# Designing a minibinder for a GIY-YIG domain protein

The target is a GIY-YIG domain-containing protein from Bacillota.

Target sequence: MRNTNSSLKWLHKKTNIFLDERIEDTNHPIRGIYGIFIKDENKKDKNERCVYVGRSKSIYGRMFESNKGHVAMMREKKHFIPELNEASDDENIKVFIKILEEVRLEFDNYYKDMQRLASAEIYYINKYQSINQCLNQVPEGTNTTKEDWESMKYKNYNQ

Starting binder sequence: MTKEEKIQLLKELFSLVIRFINLDVDNLKEEPKETRKQVKNKVEEVAKELKEEKEFTDKLQKIITDDINKKEMAKIGQLVYRKIKKFKKELQ

Every structure and binding outcome here is a computed prediction, and none has been measured in the laboratory.

## 1. Q78V/Y81K

What happens when the binder's fourth helix takes Q78V/Y81K? Predicted binding is much weaker, and the starting design stays. Binder Q78 hydrogen-bonds to the backbone of target H79, while binder Y81 lies against target I81, P82 and N136 and hydrogen-bonds to E83. Valine has no amide and lysine no ring, so either swap could be responsible, but the variant cannot be placed reliably on the target.

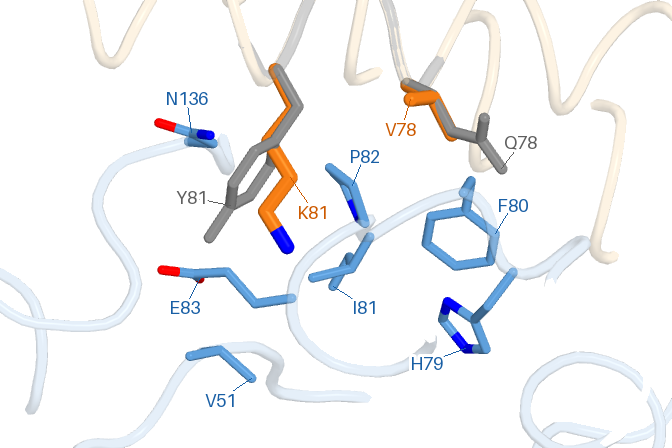
Q78V/Y81K laid onto the earlier pose, with old side chains in gray, new ones in orange, and target residues including H79, P82 and E83 in blue. Here and below, any dashes link polar atoms that lie close in one sampled model; some don't hold up in repeat predictions, and the text doesn't count them.

## 2. K11Y/N22V

How does the first helix respond to K11Y/N22V? The modelled interaction gets much weaker. Binder K11 normally hydrogen-bonds to the backbone of target L135, and binder N22 to target Y52 and R62. The variant has no dependable pose. Losing these polar links may be the cause, though the two swaps cannot be judged separately.

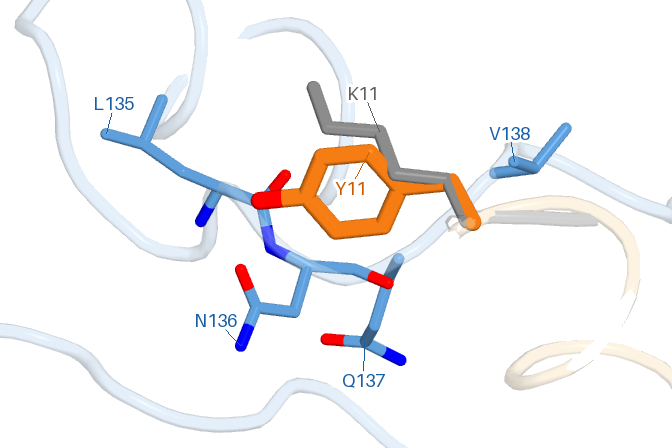
K11Y laid onto the earlier pose, beside target L135, N136 and V138.

## 3. Y81S

What does Y81S do alone? It is expected to hurt, and the binder's placement becomes uncertain. Serine keeps a hydroxyl, but it is probably too short to reach target E83 or to cover target I81, P82 and N136 as the tyrosine ring does.

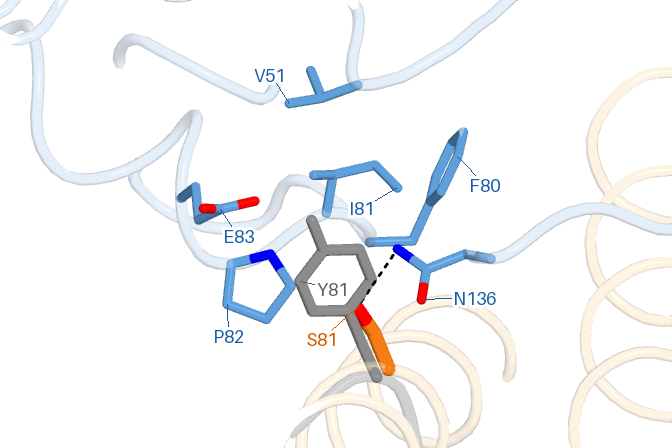
Y81S with target I81, P82, E83 and N136.

## 4. F14P

And F14P, in the first helix? Predicted binding is far weaker, with no trustworthy pose. Binder F14 rests on target F80 and N136. Proline removes that aromatic surface and also tends to break helices, so both the contact and its support may suffer.

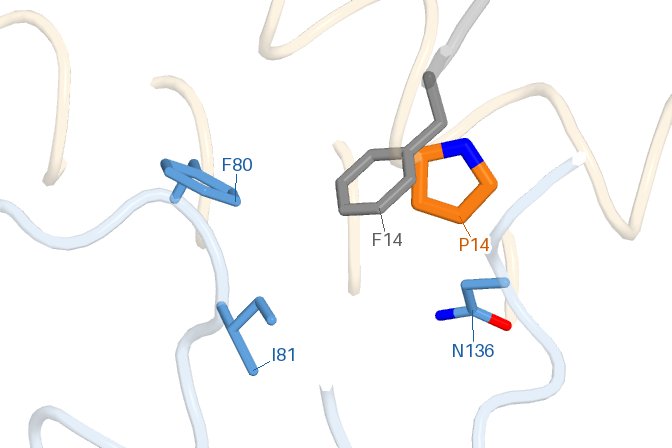
F14P laid onto the earlier pose, near target F80, I81 and N136.

## 5. S15L

One residue along, what comes of S15L? The swap is expected to hurt badly. Binder S15 hydrogen-bonds to the backbone of target V138, which a leucine side chain cannot do. A purely hydrophobic group may suit this spot poorly, although the variant gives no reliable pose in which to check.

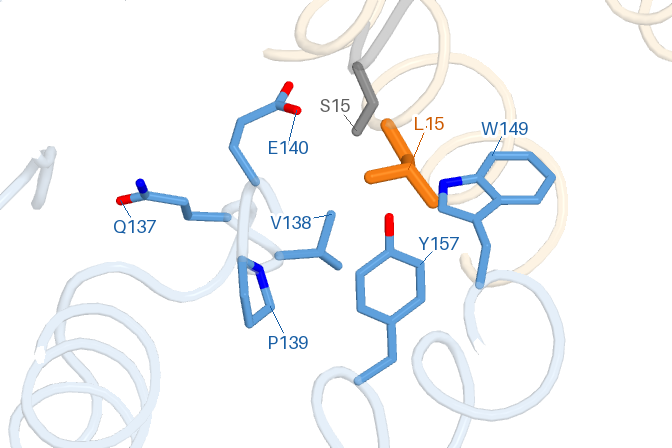
S15L with target V138, P139 and E140.

## 6. N27E

What about N27E, in a binder loop? The modelled interaction gets weaker, and the pose is left in doubt. Binder N27 hydrogen-bonds to target Y110 through its own backbone. Glutamate could in principle do the same, so this contact does not explain the result.

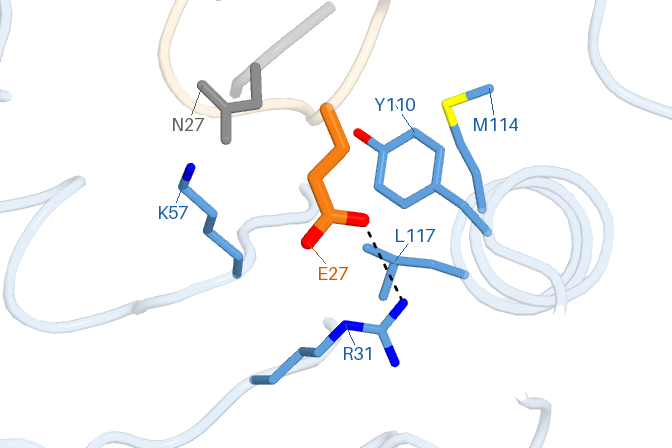
N27E with target R31, K57 and Y110.

## 7. E72D

Where does E72D, in the fourth helix, leave the design? Predicted binding is about the same, so the starting design remains the best so far. Neither acid makes steady contact with the target, yet the pose shifts. Binder I21, D24 and L28 gain packing against target M73, K68 and T142, respectively, while hydrogen bonds from binder N22 to target Y52 and from binder K88 to target L135 disappear. These changes may roughly cancel.

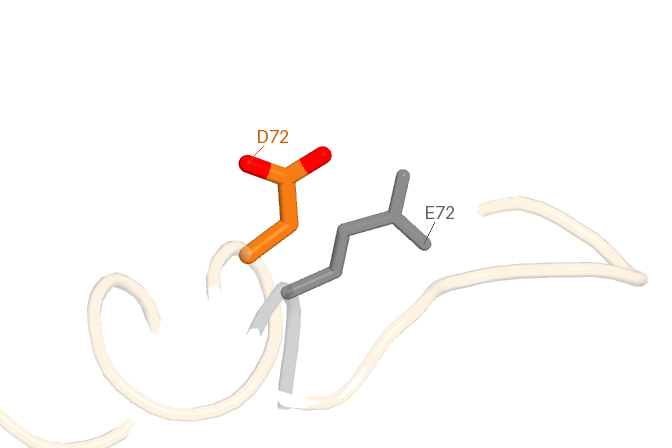
E72D, with no target residue close enough to be drawn.

## 8. V25F

Back in the first helix, what follows from V25F? Predicted binding is much stronger, and this variant becomes the best design so far. The valine touches only target R62, whereas phenylalanine lies against both R62 and K68. An aromatic ring suits the long carbon chains and positive charges of arginine and lysine, which may explain the gain. Elsewhere, binder Q78 adds a backbone-to-backbone hydrogen bond with target F80, and binder K88 a hydrogen bond to target N136.

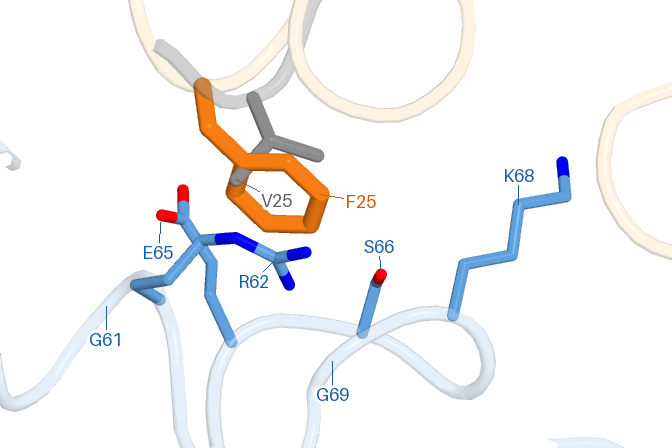
V25F with target G61, R62, K68 and G69.

## 9. S15R/K88R

With V25F in place, how does S15R/K88R fare? The modelled interaction gets stronger, and both swaps are carried forward. By now binder S15 only grazes target V138 and E140, while arginine packs against both and forms a salt bridge with E140. In the fourth helix, binder R88 keeps the lysine's hydrogen bonds to target N136 and the L135 backbone, and adds packing against L135. Either swap, or both, could account for the gain.

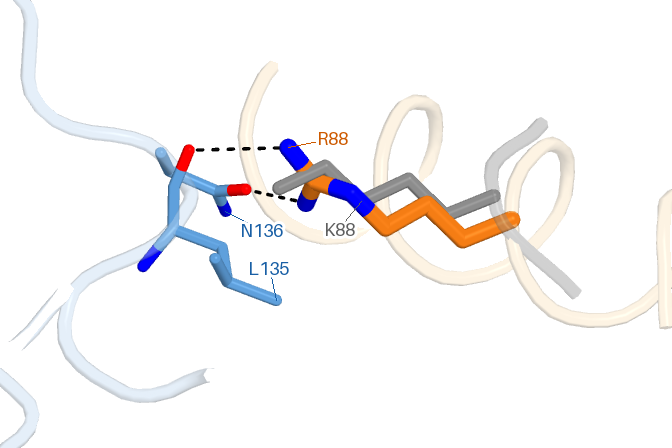
K88R with target L135 and N136.

## 10. K11T/A74Y

What if the first and fourth helices change together, through K11T/A74Y? Predicted binding is much weaker than for the best design so far. Binder T11 touches target Q137 and V138 but lacks the lysine's hydrogen bond to the L135 backbone. Where binder A74 touches just target F80, tyrosine also reaches M73 and H79 and hydrogen-bonds to the K68 backbone.

Meanwhile, binder K71 loses its contact with target M73 and its salt bridge to E76, and binder Q78 loses its backbone bond to target F80. The larger ring may gain contacts at its neighbors' expense, but its effect cannot be separated from that of K11T.

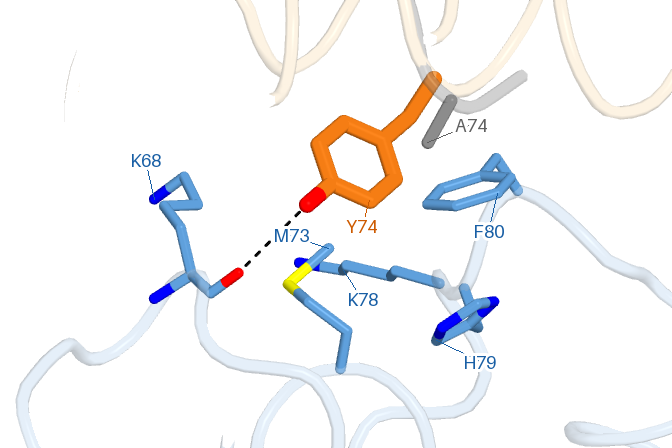
A74Y with target K68, M73, H79 and F80.

## 11. R15Y

How does R15Y compare? It is expected to hurt considerably. Tyrosine still touches target V138 but gives up the packing and salt bridge with E140. Binder R19 also loses its bridge to that glutamate, and binder F25 and K71 lose touch with target G69 and M73, respectively. Taken with S15L, this suggests that a large side chain here needs a positive charge.

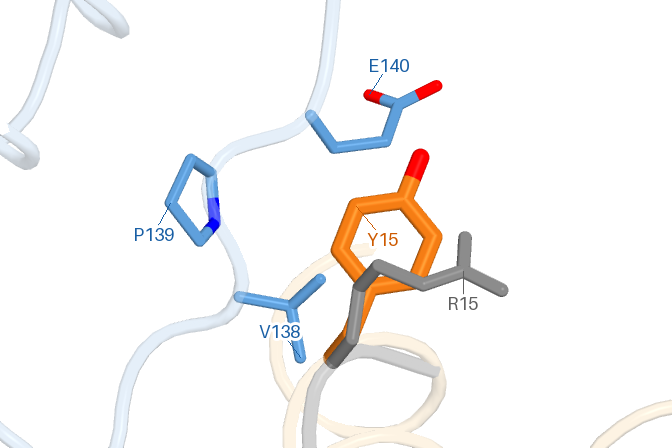
R15Y with target V138, P139 and E140.

## 12. F14I/G77F

What is the effect of F14I/G77F? The modelled interaction gets far weaker, and no convincing pose emerges. Isoleucine is hydrophobic but lacks the flat ring that binder F14 lays against target F80 and N136. Binder G77, in the fourth helix, only brushes target F80, and a phenylalanine there may crowd the interface. Either change could be at fault.

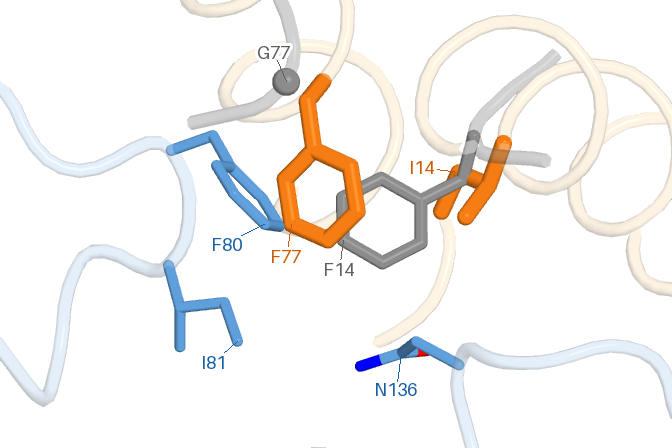
F14I/G77F with target F80, I81 and N136.

## 13. F14D/Y81L

And the pair F14D/Y81L? Predicted binding is much weaker, with the binder's position unresolved. Both original rings touch target N136, and between them they cover target F80 through E83. Aspartate would put a charge beside a hydrophobic patch, and leucine cannot hydrogen-bond to target E83. Both are plausible costs, in unknown shares.

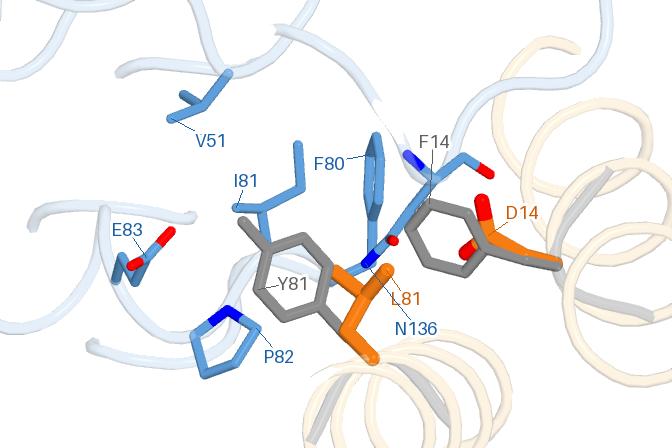
F14D/Y81L laid onto the earlier pose, near target F80, P82, E83 and N136.

## 14. Q78E

What happens when an amide becomes an acid, in Q78E? The swap is expected to hurt greatly. Glutamate keeps only the contact with target P82, losing the hydrogen bonds to the H79 and F80 backbones and the packing against F80. Binder A74 also comes away from target F80. Glutamine's side chain can donate a hydrogen bond to a backbone carbonyl, and a likely problem is that glutamate's, like the earlier valine's, cannot.

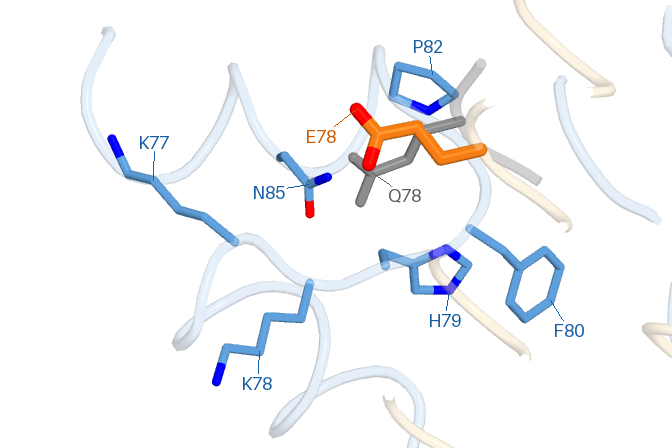
Q78E with target H79, F80 and P82.

## 15. R88M

Near the end of the fourth helix, what does R88M bring? The modelled interaction gets weaker, so arginine stays. Methionine still rests against target L135 but makes neither of the hydrogen bonds to the L135 backbone and N136. Binder Y81 gains a backbone hydrogen bond to target N136, apparently too little to compensate.

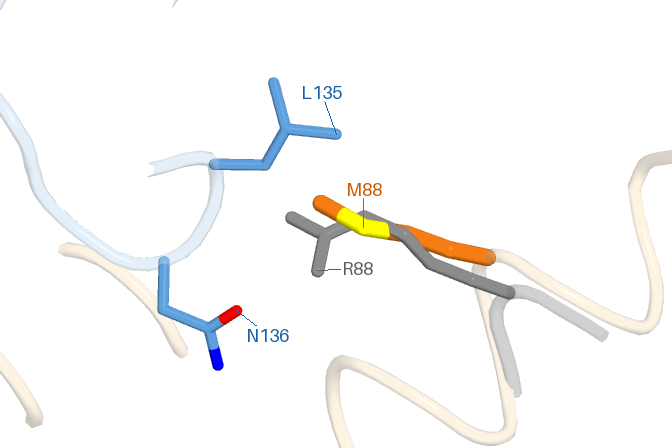
R88M with target L135 and N136.

## 16. K70F

At the other end of that helix, how does K70F turn out? Predicted binding is stronger, and the swap is kept. Binder K70 lies against target K68, placing like charges together. Phenylalanine keeps that contact and adds target M73, while binder D24 regains a salt bridge with target K68. Relief of repulsion and added hydrophobic packing probably outweigh the contacts lost between binder N27 and target K57 and between binder K71 and target M73.

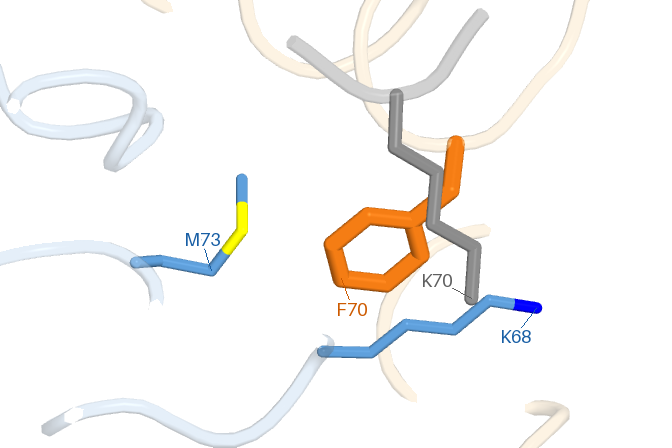
K70F with target K68 and M73.

## What this target wants from a binder

The best design overall carries S15R/V25F/K70F/K88R. Its predicted binding is much stronger than the starting design's, and its interface is modelled with confidence.

Final binder sequence: MTKEEKIQLLKELFRLVIRFINLDFDNLKEEPKETRKQVKNKVEEVAKELKEEKEFTDKLQKIITDDINFKEMAKIGQLVYRKIKKFRKELQ

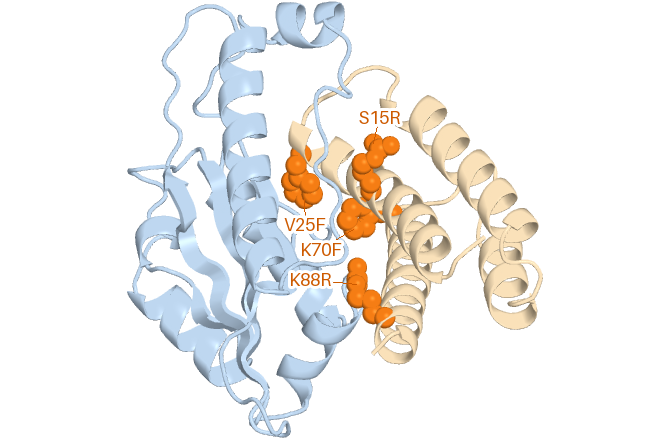
The whole final complex, with the target in pale blue, the binder in pale orange, and side chains that differ from the start as orange spheres.

The predictions favor a binder whose first and fourth helices cover target F80 through E83 and N136. Aromatic rings at binder positions 14 and 81 appear central, with binder I18, I21 and A74 adding hydrophobic contact around target F80. Glutamine is favored at binder position 78, where it bonds to the target backbone.

Around this core, the predictions favor aromatic rings at binder positions 25 and 70, which together meet target R62, K68 and M73. They also favor long, positive hydrogen-bond donors: binder R15 and R19 facing target E140, and binder K11 and R88 facing the target L135 backbone. Binder D24, K71 and K85 pair with target K68, E76 and E83, respectively, though no variant changes them.

The swaps to avoid, by these predictions, are those that remove the binder's rings at 14 or 81, put an acid at 27 or 78, place a bulky uncharged residue at 15, or give up hydrogen bonding at 88. Large rings at binder positions 74 and 77, and replacements for K11 or N22, are also suspect, although each appears only alongside another swap.